# Side-chain swaps in a minibinder against a phage virion morphogenesis protein

The target was a phage virion morphogenesis protein from Hyphomicrobiales, possibly a single domain of it.

Target sequence: MISIDLRLEGIESVDRALQKLDPIDGAALMTGIARMVQEQTRRRITSEKTAPSGAAWKPNREGTPILYKSGALARSIDYSVSGDTAIIGSGLIYAGVHQNGATIVPKKAKRLVFRLGNRTVFARKVTIPARPFIGLSSENAEDVIDQVGRYVRARIGGG

Starting binder: EIEFNDEEQELVERLLSAVMSGDKPSDEDLEELKKILEKKGLPEEAEEILKELMNGNAKFFDFDD

All structures and effects on binding described here were computed, and none was tested experimentally.

## Round 1: S17M/K24Y/L53F

In the binder, Ser17 of helix 1 hydrogen-bonded to the backbone of target Thr127. Loop residue Lys24 touched target Thr64, Pro65 and Tyr68, and Leu53 of helix 3 rested on target Leu116.

The swaps were predicted to be severely damaging. Tyr24 and Phe53 kept the old partners, while Met17 leaned on Thr127 without the hydrogen bond. Losing that bond may have mattered, but no swap was tried alone.

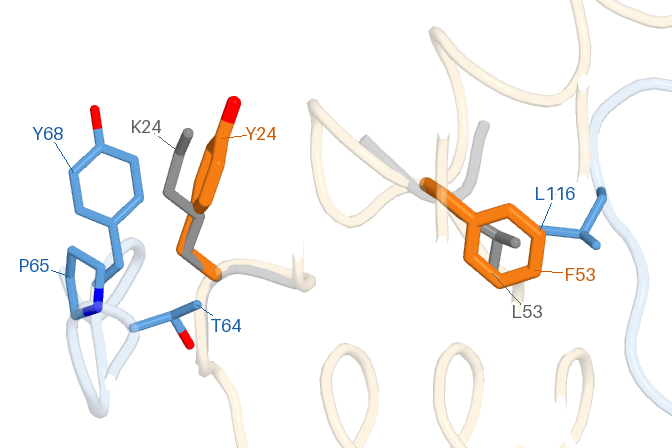
K24Y and L53F beside target Thr64, Pro65, Tyr68 and Leu116, with old side chains gray, new ones orange and target residues blue. Only one of the repeated predictions is pictured each time, with dashes for its possible hydrogen bonds; some don't hold up in repeat predictions, and the text doesn't count them.

## Round 2: Q9R/P25G/F61L

The starting sequence remained the working design. Its Gln9, in helix 1, bonded to the backbone of target Phe122 and touched Arg124. In its loops, Pro25 grazed target Thr64, and Phe61 paired backbones with target Val113 and touched Arg115.

This set was predicted to be damaging. Leu61 preserved its contacts and Gly25 stayed peripheral. Arg9 lost the hydrogen bond and brought positive charge beside target Arg124, a plausible source of repulsion.

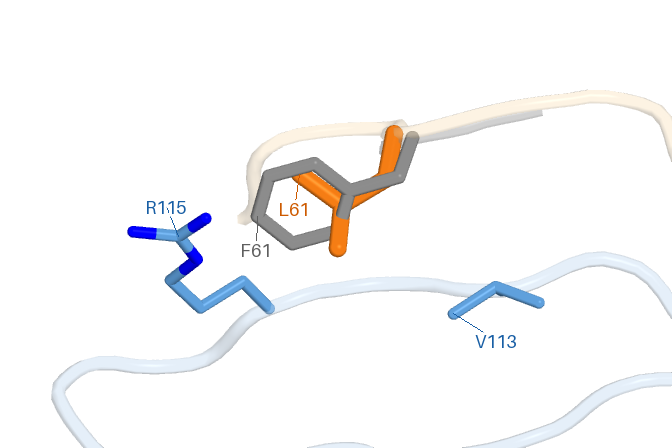
F61L with target Val113 and Arg115.

## Round 3: E48D/A58L/F63T

The binder's Glu48, in helix 3, bonded to the backbone of target Asn118 and formed a salt bridge with Arg119. In the binder's tail, Ala58 skimmed target Phe114 and Phe63 lay against target Tyr94.

A damaging effect was predicted. Leu58 reached Phe114, but Asp48 held no lasting contact and Thr63 left Tyr94. Aspartate was probably too short for the bridge, and threonine too small to replace a ring.

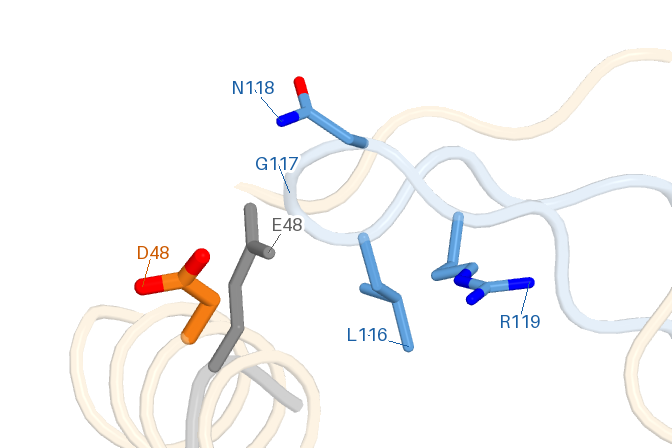
E48D with target Leu116, Gly117, Asn118 and Arg119.

## Round 4: Q9D/G22F/E52L

Binder Gln9 met target Phe122 and Arg124, while loop residue Gly22 formed backbone bonds with target Leu67 and Tyr68. Glu52, in helix 3, covered target Leu116 and Gly117.

The combination was predicted to be strongly damaging. Asp9 traded its partners for a salt bridge with target Arg111, and Leu52 retained only Leu116. Phe22 touched target Leu67, Lys69 and His98, but its backbone bonds moved to Tyr68 and Lys69. The added surface apparently could not repay the disrupted hydrogen bonding.

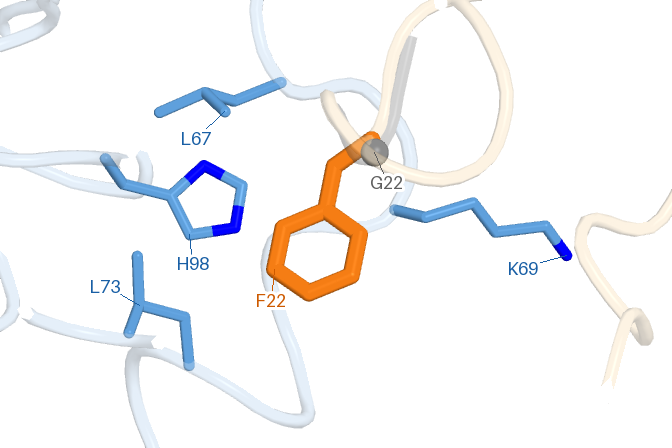
G22F with target Leu67, Lys69, Leu73 and His98.

## Round 5: G22F/E48I/L53Y

The binder's Gly22 had paired with the target's Leu67 and Tyr68 backbone. Along helix 3, Glu48 had engaged target Asn118 and Arg119, and Leu53 target Leu116.

These swaps were predicted to be damaging. Phe22 again shifted the backbone pairing, and Tyr53 simply stayed on Leu116. Uncharged Ile48 could not bridge to Arg119, which, with round 3, suggested that this position needed both charge and reach.

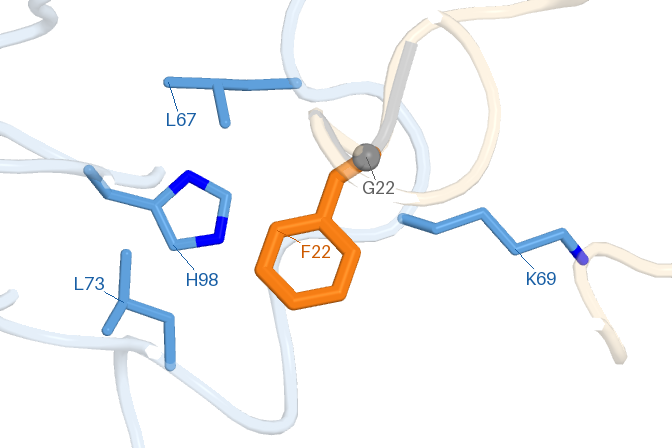
G22F beside target Leu67, Lys69, Leu73 and His98.

## Round 6: R14S/S21T/F61Y

In binder helix 1, Arg14 formed a salt bridge with target Glu62 while sitting near the like-charged Arg61, and Ser21 brushed the surface around target Pro129. Binder Phe61 contacted target Val113 and Arg115.

The prediction was again damaging. Thr21 settled against Pro129, but Ser14 gave up the bridge and Tyr61 lost Arg115. Those losses may have outweighed relief of the charge repulsion.

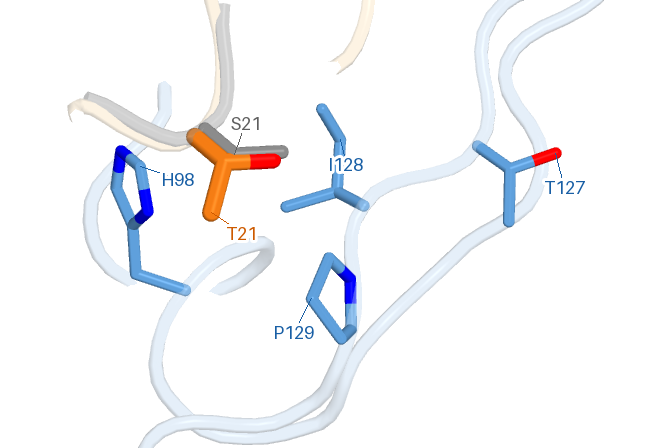
S21T with target His98, Thr127, Ile128 and Pro129.

## Round 7: S17T/P25R/I49V

Binder Ser17 bonded to target Thr127, Pro25 lay at the edge of target Thr64, and Ile49 of helix 3 touched target Arg119.

The trio was predicted to be tolerated, with no clear gain, so the working design stayed. Val49 still met Arg119, Arg25 remained marginal, and Thr17 lost the hydrogen bond. That bond thus seemed dispensable here, weakening it as the sole explanation for round 1.

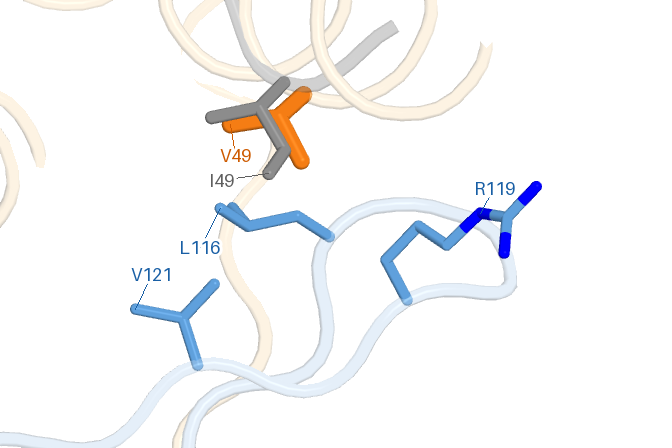
I49V with target Leu116, Arg119 and Val121.

## Round 8: F60M/F63Y/D65N

In the binder's tail, Phe60 sat against target Ile104, Leu112 and Phe114. Phe63 touched target Tyr94, and the terminal Asp65 only grazed target Ile93.

The swaps were predicted to be advantageous and entered the working design. Met60 kept the old partners and added Tyr94, Tyr63 added Ile104, and Asn65 had no stable contact. Flexible methionine may have let the tail fit this hydrophobic patch more closely, although the individual contributions were unresolved.

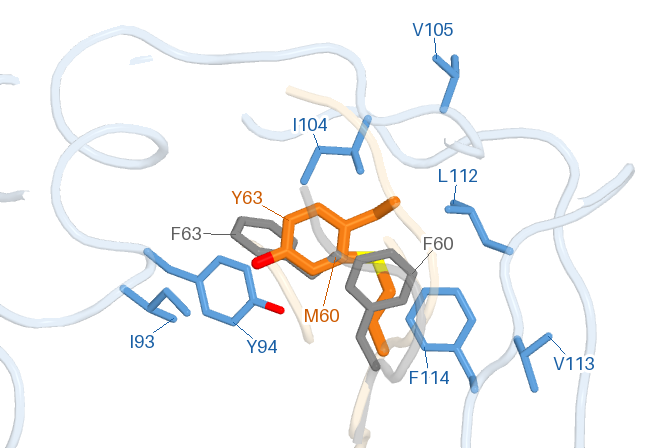
F60M and F63Y with target residues including Tyr94, Ile104, Leu112 and Phe114.

## Round 9: E1G/Q9N/E52L

The working design's first residue, Glu1, bridged to target Arg111 and touched Phe122. Its Gln9 bonded to the Phe122 backbone, and its Glu52 lay over target Leu116 and Gly117.

Modelling predicted a damaging result. Gly1 and Asn9 made only glancing contact, Leu52 lost Gly117, and binder Glu48 detached from target Asn118. The shorter residues at positions 1 and 9 probably could not span the gap.

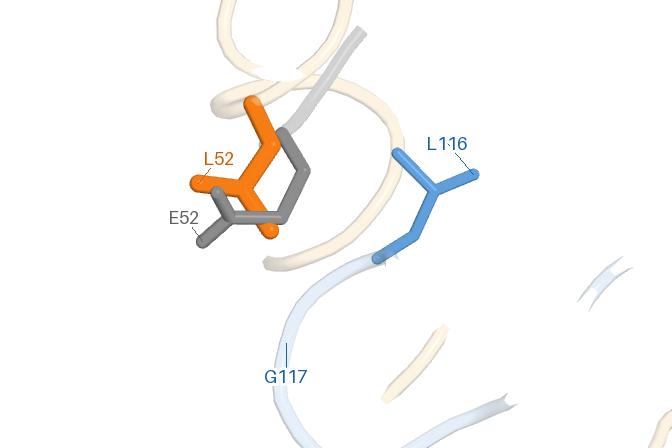
E52L with target Leu116 and Gly117.

## Round 10: E44L/F61I/Y63W

Binder Glu44, in helix 3, scarcely reached target Arg119. In the tail, Phe61 paired backbones with target Val113, and Tyr63 contacted target Tyr94 and Ile104.

This variant was predicted to be severely damaging, and the binder shifted position. Leu44 found target Leu116, Ile61 moved to Ile104, and Trp63 met target Ile93, Tyr94 and Val97. The Val113 pairing vanished, as did binder Glu45's bridge to Arg119. Branching at 61 or bulk at 63 may have displaced the tail.

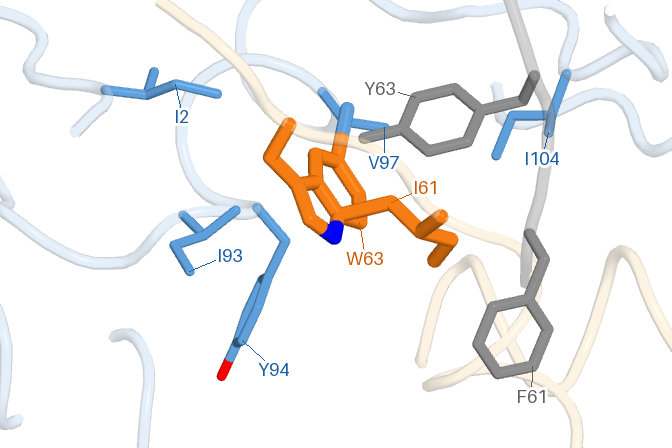
Y63W and F61I with target Ile93, Tyr94, Val97 and Ile104, the old binder laid onto the new pose.

## Round 11: E13D/F61L/D62N

Glu13, in binder helix 1, touched target Ala123 and bonded to the Arg124 backbone. In the tail, Phe61 paired with target Val113, and Asp62 bonded to the backbone of target Ala109.

An advantageous effect was predicted, and all three swaps were carried forward. Asp13 kept its bond and packed against Arg124, while Leu61 added target Arg115. Asn62 bonded to the backbone of target Arg111 and Val113 and touched Leu112. Unlike aspartate, asparagine can both donate and accept side-chain hydrogen bonds, which likely suited this strand edge. F61L had also appeared in the damaging round 2, so its own value was uncertain.

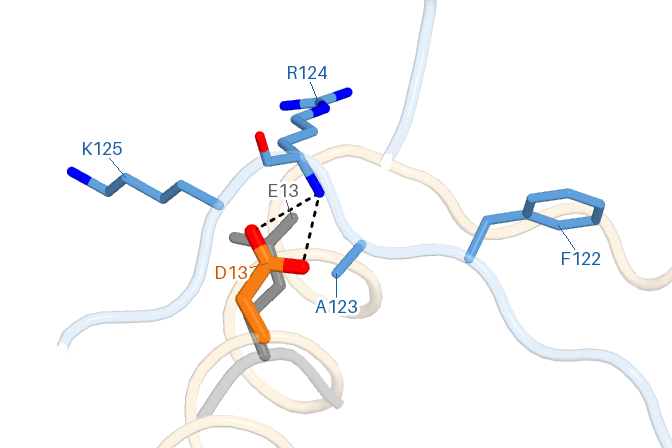
E13D with target Phe122, Ala123, Arg124 and Lys125.

## Round 12: L16W/E45W/M60F

Binder Leu16, in helix 1, shared target Phe114 with the tail's Met60, which also touched target Ile104. Glu45, in helix 3, bridged to target Arg119.

The swaps were predicted to be highly damaging, with a changed pose. Trp16 and Phe60 both gained contacts, including target Val126, but Trp45 could not keep the bridge, and binder Gln9 lost its bond to target Phe122. Phenylalanine had fitted at 60 before, so crowding alongside Trp16 was a likelier problem than that ring alone.

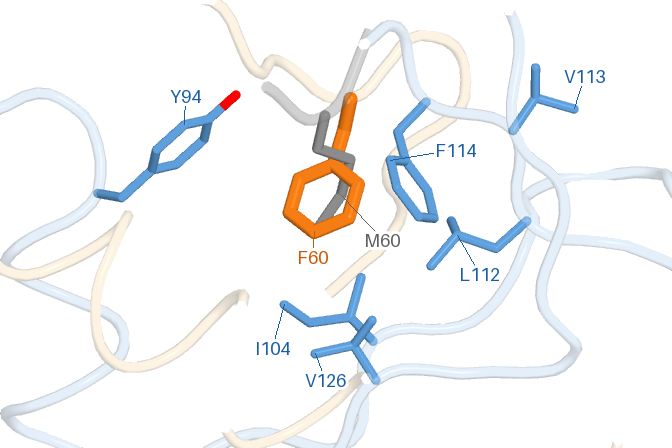
M60F with target residues including Tyr94, Ile104, Phe114 and Val126.

## Round 13: E10D/S26A/N55R

Binder Glu10, in helix 1, had no consistent partner. Loop residue Ser26 touched target Glu62, and the backbone of Asn55, in helix 3, bonded to target Lys69.

These changes were predicted to be tolerated, leaving the working design in place. Asp10 gained a salt bridge with target Arg124, Ala26 stayed against Glu62, and Arg55 lost the Lys69 bond. Gain and loss may have cancelled.

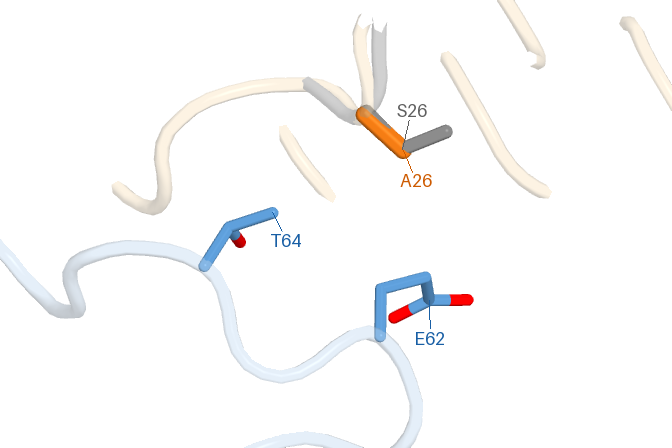
S26A with target Glu62 and Thr64.

## Round 14: D23Y/E44Q/M60Y

The binder's loop residue Asp23 hydrogen-bonded to target Asn60 and the Leu67 backbone, touched Ile66 and bridged to Arg131. Binder Glu44 hovered near target Arg119, and Met60 contacted target Ile104 and Phe114.

The prediction was severely damaging. Tyr23 found a bond to the target's Lys58 backbone but lost the original polar network. Gln44 had no steady partner, and Tyr60 exchanged Ile104 for target Leu112. Removing the well-connected aspartate was the most plausible cause.

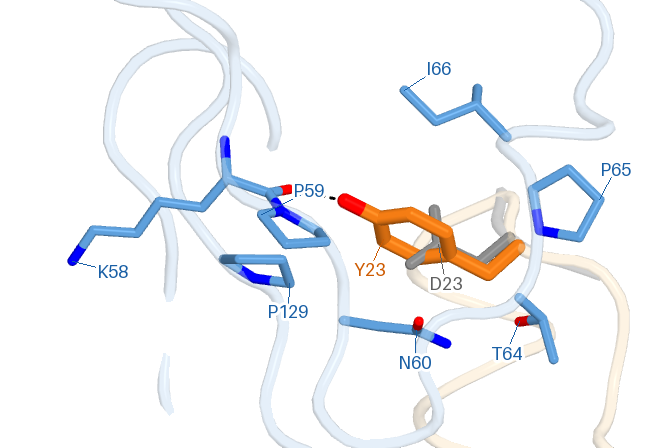
D23Y with target residues including Lys58, Pro59, Asn60 and Ile66.

## Round 15: R14K/D23V/Y63F

Binder Arg14 now only skirted target Arg61 and Glu62. Asp23 tied together target Asn60, Leu67 and Arg131, and Tyr63 lay on target Ile93, Tyr94 and Ile104.

This set, too, was predicted to be strongly damaging. Phe63 broadened its contacts, but Lys14 sat near the positive Arg61, and Val23 merely touched Asn60. A nonpolar side chain could not replace aspartate's bonds, which again pointed to position 23.

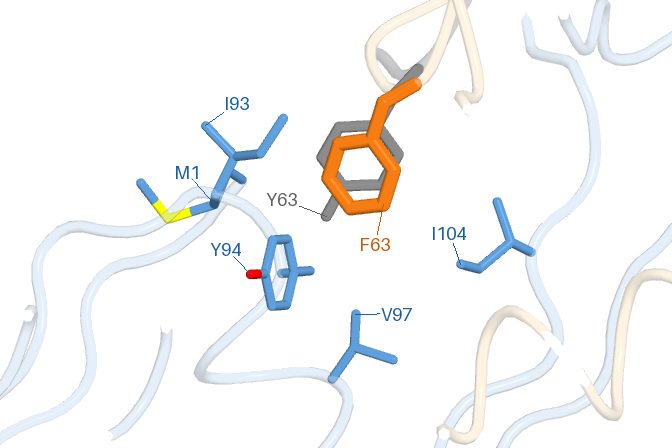
Y63F with target Met1, Ile93, Tyr94, Val97 and Ile104.

## Round 16: D13L/D23A/E44R

Binder Asp13 bonded to the target's Arg124 backbone, Asp23 held its network around target Arg131, and Glu44 lay loosely beside target Arg119.

The swaps were predicted to be severely damaging, and no reliable binding arrangement emerged, so new contacts could not be read. Removing two hydrogen-bonding acids and reversing another charge probably suited this arginine-rich surface poorly.

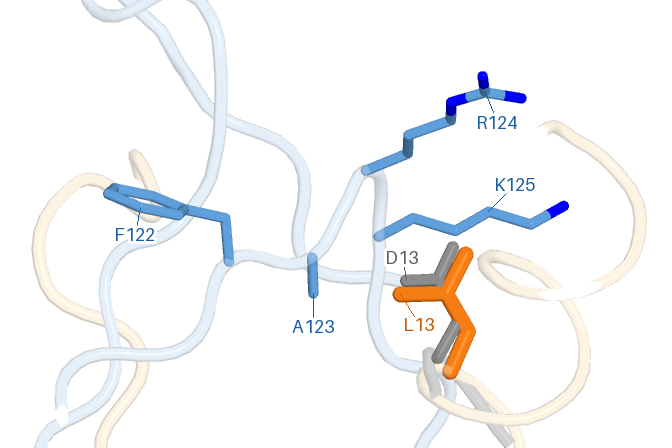
D13L with target Phe122, Ala123, Arg124 and Lys125, the variant laid onto the earlier design's pose.

## Round 17: E10D/A18V/M54A

In binder helix 1, neither Glu10 nor Ala18 had a steady partner. Met54, in helix 3, bonded through its backbone to target Tyr68.

The combination was predicted to be advantageous and became the working design. Asp10 bridged to target Arg124, as Asp13 now did, while binder Asp6 let go of it. Val18 and Ala54 made only slight contact. Better charge pairing may have helped, but E10D had brought no net gain with its round 13 companions, and the contacts did not fully explain the difference.

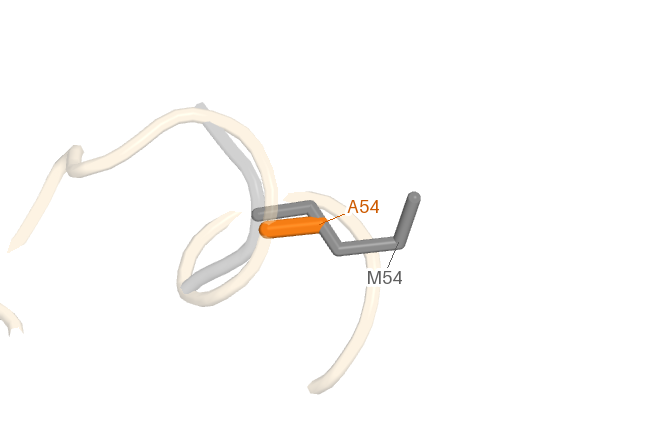
M54A, with no target residue close enough to be drawn.

## Round 18: R14E/K24M/P25E

Binder Arg14 rested against target Arg61 despite their like charges. In the following loop, Lys24 bonded through its backbone to target Thr64 and Pro65 and touched Tyr68, while Pro25 grazed Thr64.

A severely damaging effect was predicted, and the complex could not be modelled dependably. Although Glu14 might have attracted Arg61, both new acids could have been repelled by target Glu62. The cause remained uncertain.

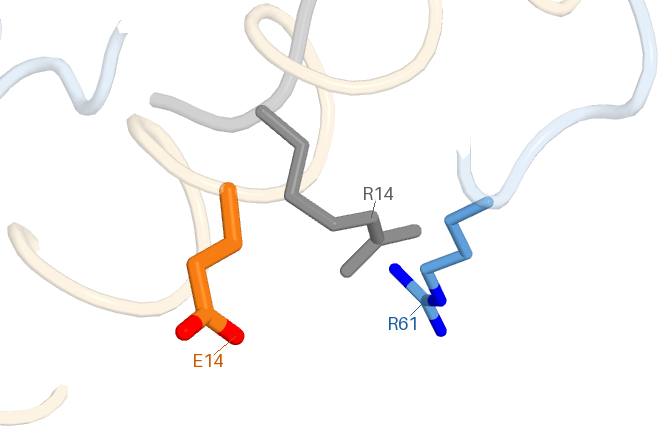
R14E with target Arg61, the variant laid onto the earlier design's pose.

## The resulting design

The best design came from round 17 and carried E10D/E13D/A18V/M54A/F60M/F61L/D62N/F63Y/D65N. It was predicted to bind far better than the start, with a confidently modelled interface.

Final binder: EIEFNDEEQDLVDRLLSVVMSGDKPSDEDLEELKKILEKKGLPEEAEEILKELANGNAKMLNYDN

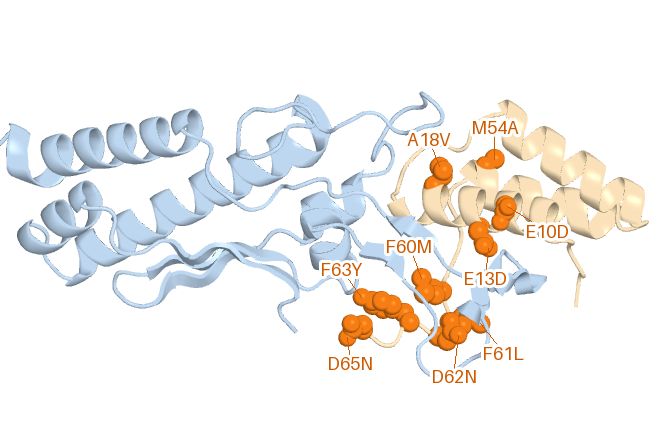
The final complex, with the target pale blue, the binder pale orange and side chains that differ from the start as orange spheres.

## What the predictions favored for this target

The predictions favored acidic binder residues facing the target's arginines: Asp10 and Asp13 at Arg124, Glu45 and Glu48 at Arg119, and especially Asp23 at Arg131. Every variant lacking Asp23 was predicted to be severely damaging, though each carried other swaps.

They also favored hydrogen bonds to the target's exposed backbone, made by binder Gln9, the Gly22 to Lys24 loop, and Leu61 and Asn62 in the tail. The hydrophobic patch around target Tyr94, Ile104 and Phe114 was best served by binder Leu16, Met20, Met60 and Tyr63.

The changes to avoid were those that accompanied predicted losses: replacing Gln9, shortening or neutralizing Glu48, putting a ring at 22, or introducing tryptophan at 16, 45 or 63. Extra hydrophobic contact did not appear to compensate when established polar bonds were lost.